# Editing a minibinder against Mucilaginibacter phosphohistidine phosphatase

The target was phosphohistidine phosphatase from Mucilaginibacter.

Target sequence: MKKLLLIRHAEALPHSEKGDYYRPLSQKGEADVKNLAQKLNANNLVPEQIICSAALRTQTTANTLATAFNINNLKATEAIYEASENTLLREINHFSNAYDFVAMVGHNPSIAYLLLNLTGKVRDVPPCTAVTVVFEDADSWQEITHESGVITWYATPS

Starting binder sequence: LKEFNLALRFKMYELVKDDPEKLRIFRQVVDADDYGVKSSDFSPEMKELMKELYEKNGLEFVEE

In silico complex, binder last:
């Protein structure tokens, strides 16, 4: 059984002088991540590893979560930045089988479309939304494919 | 953005998902709309893409 925590980065400022890659979280975005971390801790939904896009807004989201979880297994990758849902699935297929619960922090629209493809469910994924997907019959991340997962937990900022 | 709901977003995503440059711009539009940014404040490349994608879906892009 594999468990995936899909997270869209929290609200970011609409512009940055350094470009899209460096857009920082807004004050609301920073508060939302802390609230999300509290919800995840309260529900015992602490991943073993966090994989995030290398953009500033996704790394900041992921770092705040890792700090709140008291874990240091966080990896940033450029492969998720501007990735299609197919690319995201390939990244998931390359996750280490040493971990059974992994989080991915990424971007819309690809995160929302990936969720639809994995579960067959259409769901809103506003900024700072987290969704837990369970793949009960998967013994490896390489087996994860379309319509193989079930949503077991869903939280948006209020 | 007029009628820019989840269903329309998915239809537009299908049109751009294999074009990395358009996907990059489309993601900026999705973020901006979710943050409440008015379409009159979109960059020229964001406006041009929205014009194209609305037209391809039989709709008119109207700036707010």
């Amino acid at each position: 059984m594999k468990k995936l925590l899909l997270i869209r980065h929290a609200e970011a400022l609409p512009h940055s002088e350094k470009g899209d890659y460096y857009r920082p979280l807004s004050q609301k975005g920073e508060a939302d991540v802390k609230n999300l971390a509290q919800k995840l801790n309260a529900n015992n939904l602490v991943p073993e590893q966090i994989i995030c896009s290398a953009a500033l807004r996704t790394q900041t989201t992921a770092n705040t979560l890792a700090t709140a979880f008291n874990i240091n297994n966080l990896k940033a990758t450029e492969a998720i930045y501007e990735a299609s849902e197919n690319t995201l699935l390939r990244e998931i297929n390359h996750f280490s089988n040493a971990y059974d619960f992994v989080a991915m922090v990424g971007h819309n629209p690809s995160i929302a479309y990936l969720l639809l493809n994995l579960t067959g469910k259409v769901r809103d994924v506003p900024p700072c939304t987290a969704v837990t997907v369970v793949f009960e019959d998967a013994d490896s991340w390489q087996e994860i494919t379309h319509e193989s997962g079930v949503i077991t937990w869903y939280a948006t900022p209020s | 953005l007029k009628e820019f709901n989840l269903a329309l977003r998915f239809k537009m995503y299908e049109l751009v998902k294999d074009d990395p440059e358009k996907l990059r711009i489309f993601r900026q539009v999705v973020d901006a709309d979710d943050y409440g940014v008015k379409s009159s404040d979109f960059s020229p490349e964001m406006k041009e893409l929205m014009k194209e994608l609305y037209e391809k879906n039989g709709l008119e892009f109207v700036e707010e």

Every structure and binding outcome described here was computed, not measured in an experiment.

## D31→P

The first mutant carried D31→P in the binder's second helix, and its predicted binding was weaker than that of the starting design. Neither version could be placed reliably on the target, so contacts could not explain the drop, although proline generally disrupts helices. The starting design remained the template, meaning the best design so far and the basis for the next edit.

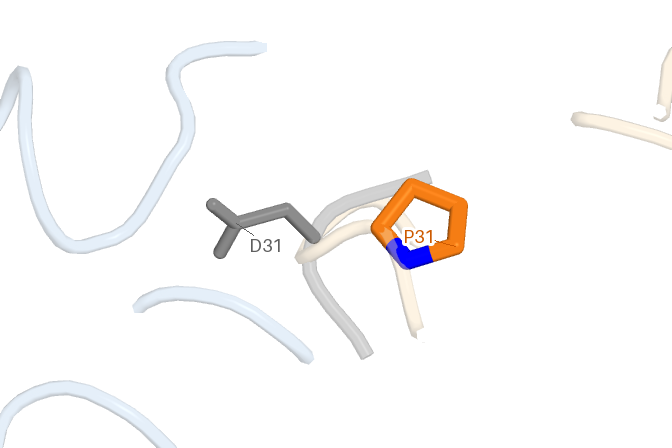
D31→P, with the old binder laid onto the new pose, the old side chain in gray and the new one in orange; target residues are blue in close-ups, but none is near enough to appear here. These views use one predicted model apiece and draw its polar contacts as dashes; a bond that most other predictions lack is treated as absent in the text.

## Y13→N

Y13→N, in the first helix, weakened predicted binding. A large aromatic side chain gave way to a small polar amide that is less suited to a helix. With no dependable pose before or after the edit, the loss could not be traced to a contact. The template kept Y13.

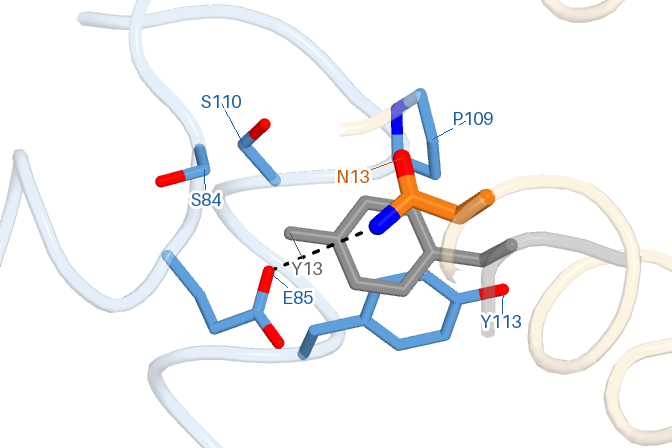
Y13→N, shown with target residues S84, E85, P109, S110 and Y113.

## R24→G

With R24→G in the second helix, predicted binding became much stronger. The binder now took up a well-defined pose, in which G24 only grazed target E82. Since glycine offered so little contact of its own, the gain probably came from removing a long side chain that had kept the helix from settling against the target. This mutant became the template.

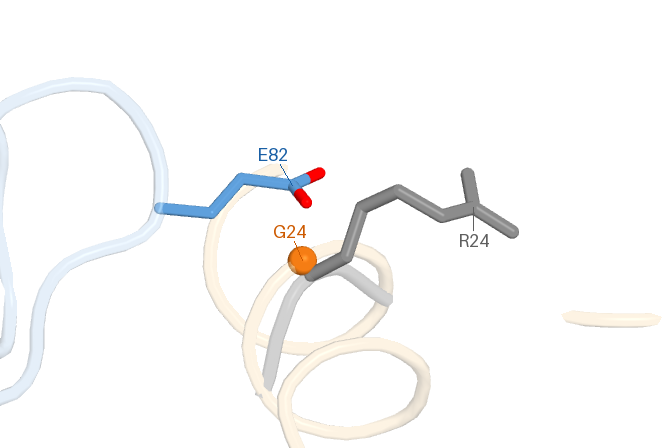
R24→G, shown with target residue E82.

## F10→L

Predicted binding was much weaker after F10→L in the first helix. In the template, the binder's F10 ring lay against target A112, Y113 and L116, a largely hydrophobic helical patch, whereas the mutant had no reliable pose. Leucine is also hydrophobic, which suggested that the size and flat shape of the ring mattered. The edit was dropped.

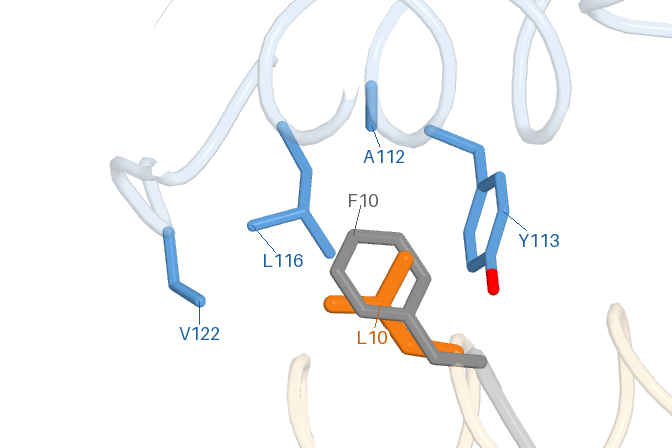
F10→L, with target residues A112, Y113, L116 and V122.

## D31→W

D31→W, in the second helix, greatly weakened predicted binding. The binder's D31 had formed salt bridges with target R8, R23 and R57, and with tryptophan there the placement of the binder became uncertain. A bulky, neutral ring was probably a poor replacement for a compact carboxylate among those positive charges. D31 stayed in the template.

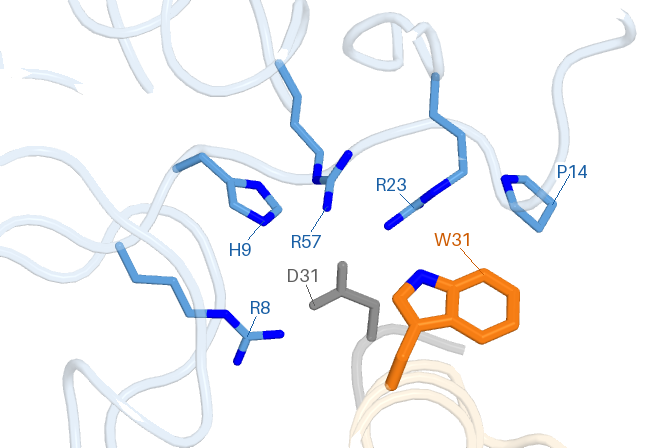
D31→W, with target residues R8, H9, P14, R23 and R57.

## D34→T

The mutant carrying D34→T, about a turn farther along the second helix, had much weaker predicted binding. The binder's D34 had paired with target R8 in a salt bridge and rested against target P127. Threonine is similar in size but neutral and branched near the backbone, and it left no trustworthy pose. Loss of the charge was a likely cause, and the edit was not kept.

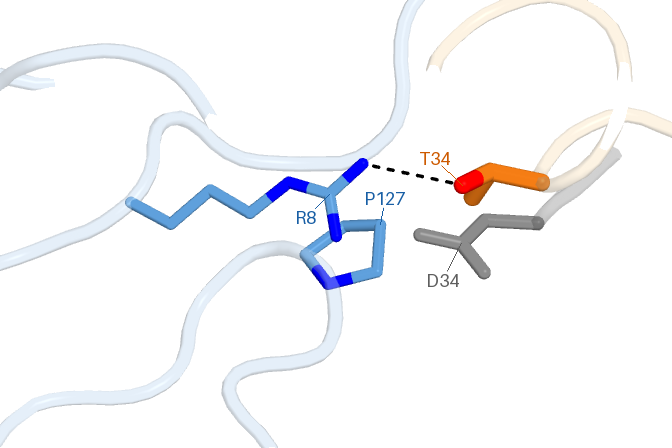
D34→T, shown with target residues R8 and P127.

## D34→L

D34→L also left predicted binding far weaker than the template's. Leucine might in principle suit the nonpolar ring of target P127, but it cannot replace the salt bridge to target R8, and the binder no longer had a well-defined position. The template retained D34.

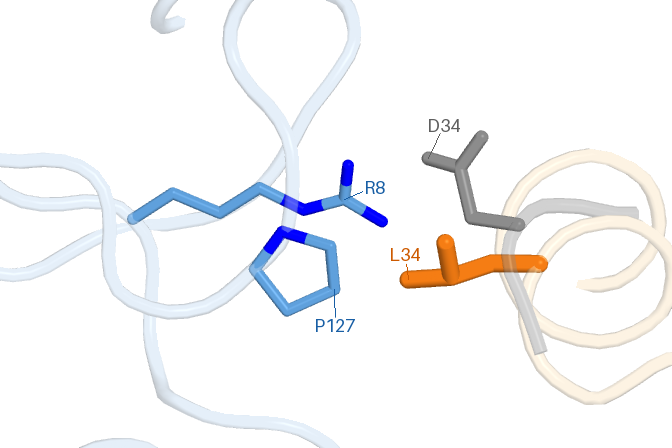
D34→L, with R8 and P127 of the target.

## L23→K

After L23→K in the second helix, predicted binding was much weaker. The binder's L23 had sat against target S84, while the lysine mutant could not be positioned with confidence. Putting a charge where a nonpolar side chain had been packed may have been costly. The template was unchanged.

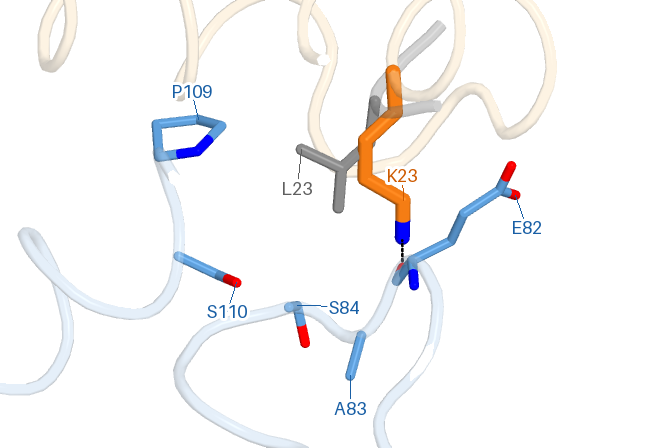
L23→K, with target residues E82, A83, S84, P109 and S110.

## D34→H

D34→H made predicted binding much weaker. The aspartate's contacts with target R8 and P127 gave way to an uncertain pose. Histidine can form hydrogen bonds but is larger and normally lacks a negative charge, so polarity alone did not seem enough beside the arginine. This edit was discarded.

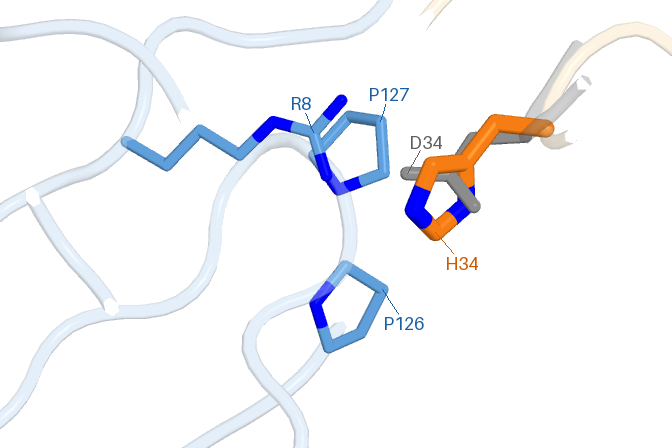
D34→H, with target residues R8, P126 and P127.

## A7→E

A7→E, in the first helix, strengthened predicted binding. Neither the alanine nor the glutamate made a consistent contact with the target, so the contacts did not explain the gain. An effect on the binder's own helix or overall charge was possible but unproven. The mutant became the template, which now carried both R24→G and A7→E.

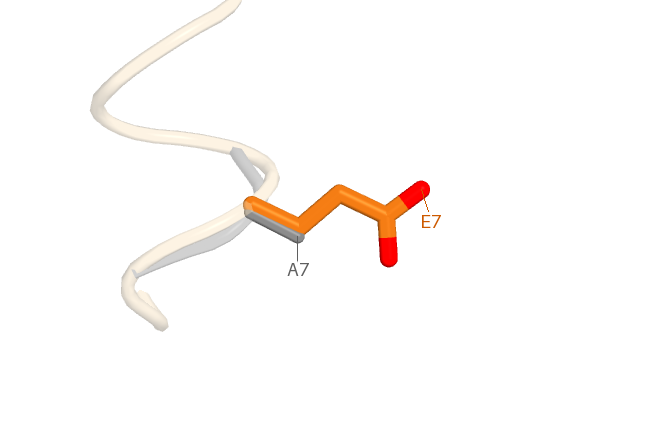
A7→E, with no target residue near enough to be drawn.

## F10→L with E7 present

Repeated on the updated template, F10→L gave far weaker predicted binding. This time the pose held, showing what had been lost: the binder's F10 had spanned target A112, Y113 and L116, while L10 reached only Y113. The smaller, branched side chain apparently could not cover the patch as the ring did. F10 was retained.

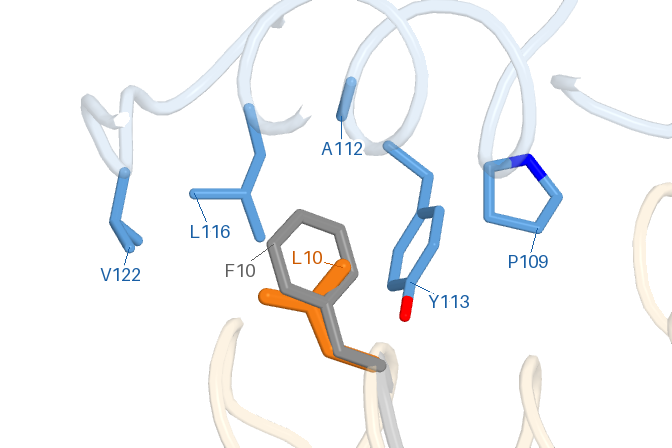
F10→L, with target residues P109, A112, Y113, L116 and V122.

## R27→M

Predicted binding grew stronger with R27→M in the second helix. The binder's R27 had made a salt bridge to target D20, hydrogen-bonded to the backbone and side chain of target Y81, and leaned on target Y81 and H107. It had also held its positive charge close to that of target R57.

M27 instead nestled against target E82, H107 and N108, and the binder's L23 gained contact with target S84. Relief of the repulsion, together with the fit of a flexible, neutral side chain, may have outweighed the lost polar bonds. The edit was carried into the template.

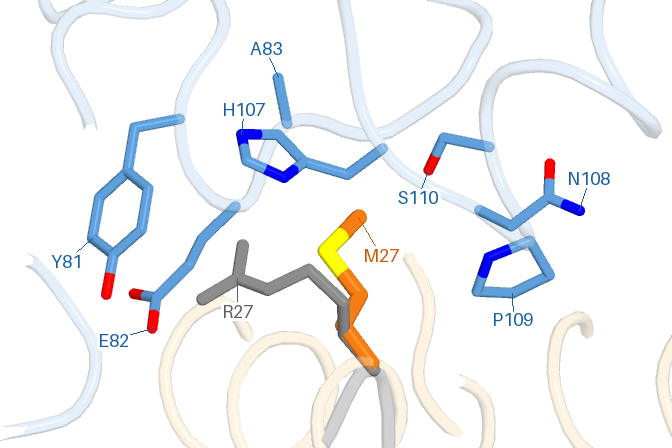
R27→M, with target residues including Y81, E82, H107 and N108.

## Y13→K

Y13→K, in the first helix, produced much weaker predicted binding. The binder's Y13 had hydrogen-bonded to both the backbone and side chain of target E85 while fitting against target E85, P109, S110 and Y113. With lysine, no reliable pose remained. Although lysine could in principle pair with the glutamate, it apparently could not replace a broad ring tipped with a hydroxyl. The template kept its tyrosine.

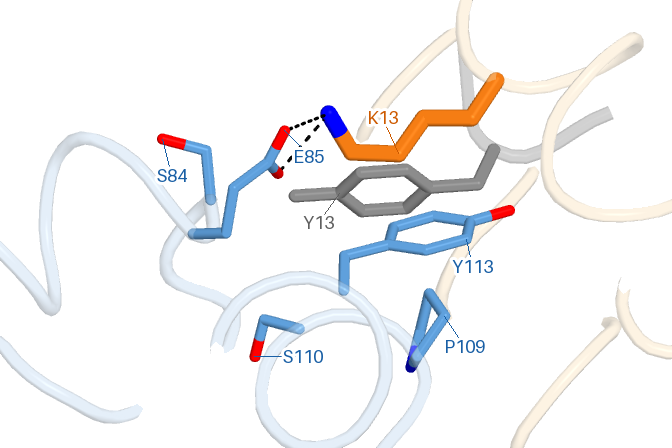
Y13→K, with target residues S84, E85, P109, S110 and Y113.

## G24→L

The G24→L mutant was predicted to bind more weakly than the template. Where glycine had only brushed target E82, leucine pressed against target D20, Y81 and E82. Elsewhere, the binder's M27 traded target E82 for Y81, and the binder's L6 lost touch with target D124.

Added bulk at this point in the second helix seemed to shift the binder at the expense of other contacts, consistent with the earlier benefit of removing arginine. G24 was kept.

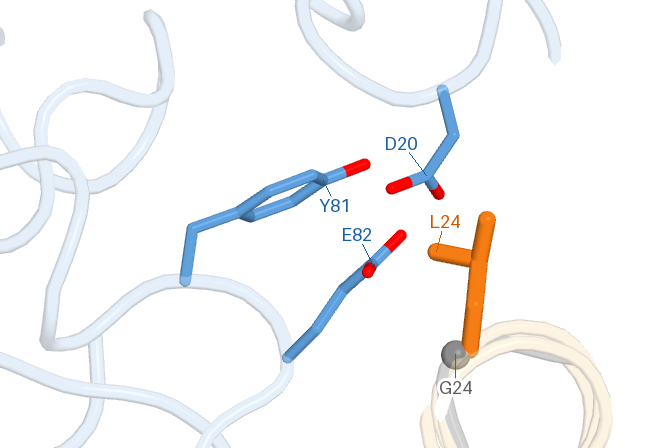
G24→L, with target residues D20, Y81 and E82.

## D34→L with E7 and M27 present

On this template, D34→L made predicted binding far weaker, although the binder held a defined pose. L34 still lay against target P127, but the salt bridge to target R8 was gone. A new salt bridge between the binder's R9 and target D124 did not make up the difference. As with threonine and histidine, the missing negative charge was the likeliest explanation, and D34 stayed.

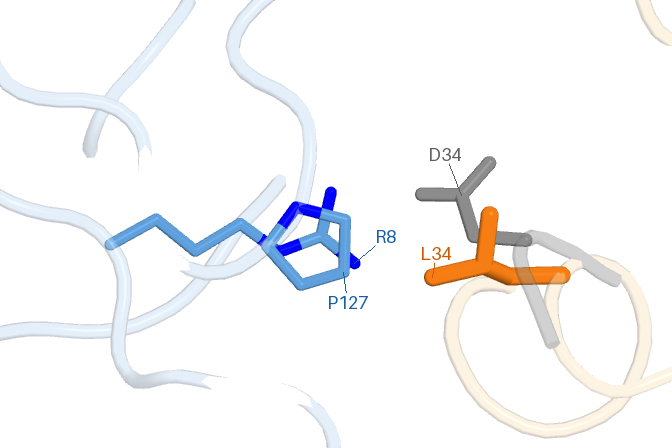
D34→L, drawn with target residues R8 and P127.

## Y35→A

Y35→A, in the second helix, left predicted binding about the same. The binder's Y35 had contacted target E11, A12 and P127 and hydrogen-bonded to the A12 backbone. Alanine kept only the contact with target E11, while the binder's D31 gained a hydrogen bond to target H9 and packing against target R23. Those gains may have offset the loss, or the ring may have contributed little. The template did not change.

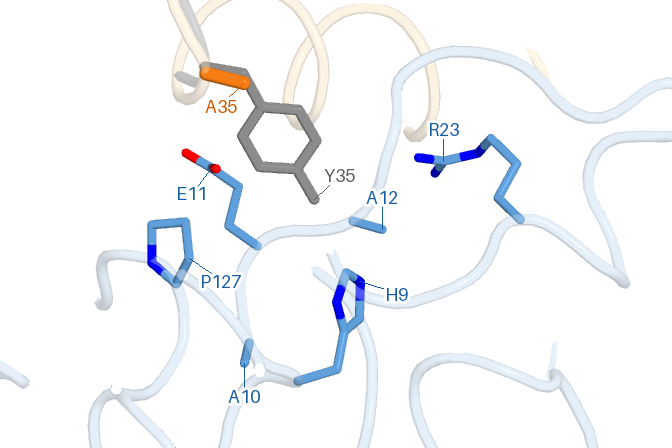
Y35→A, with target residues H9, A10, E11, A12, R23 and P127.

## Y35→I

Predicted binding was essentially unchanged by Y35→I. Isoleucine touched target E11 and P14, giving up the tyrosine's contacts with target A12 and P127. The binder's D31 again picked up a hydrogen bond to target H9 and packing against target R23. With aromatic, small and branched side chains faring alike, the position appeared tolerant. Y35 remained in the template.

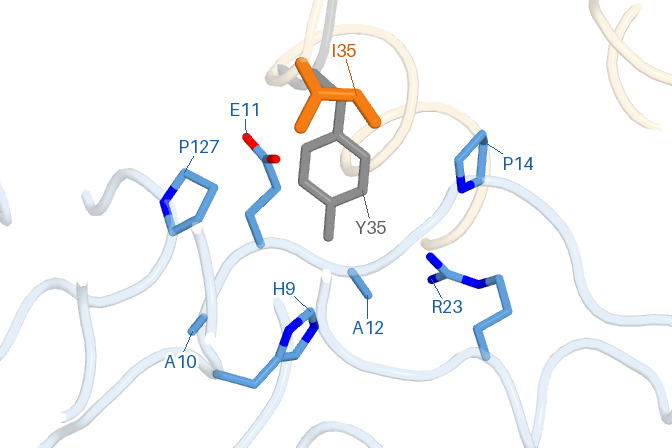
Y35→I, with target residues including H9, E11, A12, P14, R23 and P127.

## L23→K with E7 and M27 present

L23→K weakened predicted binding on this template. The binder's L23 had rested on target A83 and S84, whereas lysine formed a hydrogen bond to the backbone of target E82. The binder's Y13 lost its packing on target E85 and its hydrogen bond to that residue's backbone, and the binder's M27 lost contact with target H107. The binder's E14 also came close to the like charge of target E85.

The leucine therefore seemed to help seat both helices, a role that the new hydrogen bond did not fill. The edit was not adopted.

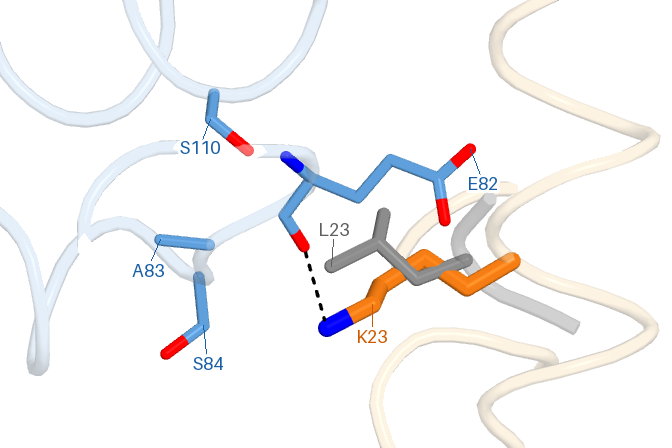
L23→K, with target residues E82, A83, S84 and S110.

## The design carrying A7→E, R24→G and R27→M

The best design overall combined A7→E, R24→G and R27→M. Its predicted binding was much stronger than the starting design's, and its interface was modelled with confidence.

Final binder sequence: LKEFNLELRFKMYELVKDDPEKLGIFMQVVDADDYGVKSSDFSPEMKELMKELYEKNGLEFVEE

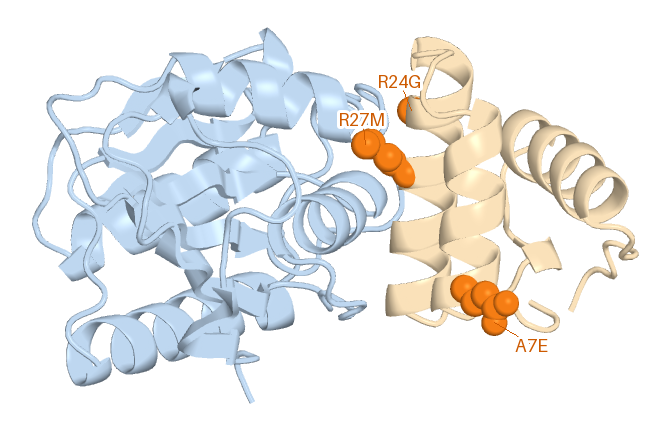
The whole final complex, with the target in pale blue, the binder in pale orange and the side chains that differ from the start as orange spheres.

## What the predictions favored for this target

On the binder's first helix, the predictions favored aromatic side chains at positions 10 and 13. F10 covered target A112, Y113 and L116, where leucine was a poor substitute. Y13 combined packing around target P109, S110 and Y113 with hydrogen bonds to target E85. Glutamate was preferred to alanine at binder position 7, for reasons the contacts did not reveal.

On the second helix, the predictions favored aspartates facing the target's arginines: binder D31 with target R8, R23 and R57, and binder D34 with target R8. Earlier in that helix, they favored uncharged residues along the target loop from E82 to S84, with leucine at binder position 23, glycine at 24 and methionine at 27. Binder position 35 accepted tyrosine, alanine or isoleucine about equally.

Other modelled contacts were never probed by an edit, so their importance remained unknown. Binder L6 lay along target V122, R123 and D124, binder E14 hydrogen-bonded to target Y113, and binder K17 formed a salt bridge with target E85. The binder's F26, Q28 and V37 met target P109, D20 and P14, respectively.

By these predictions, the changes to avoid in the binder were removing the rings at 10 or 13, losing the negative charges at 31 or 34, placing positive charges at 23 or 27, and adding bulk at 24, even when the larger side chain touched more of the target.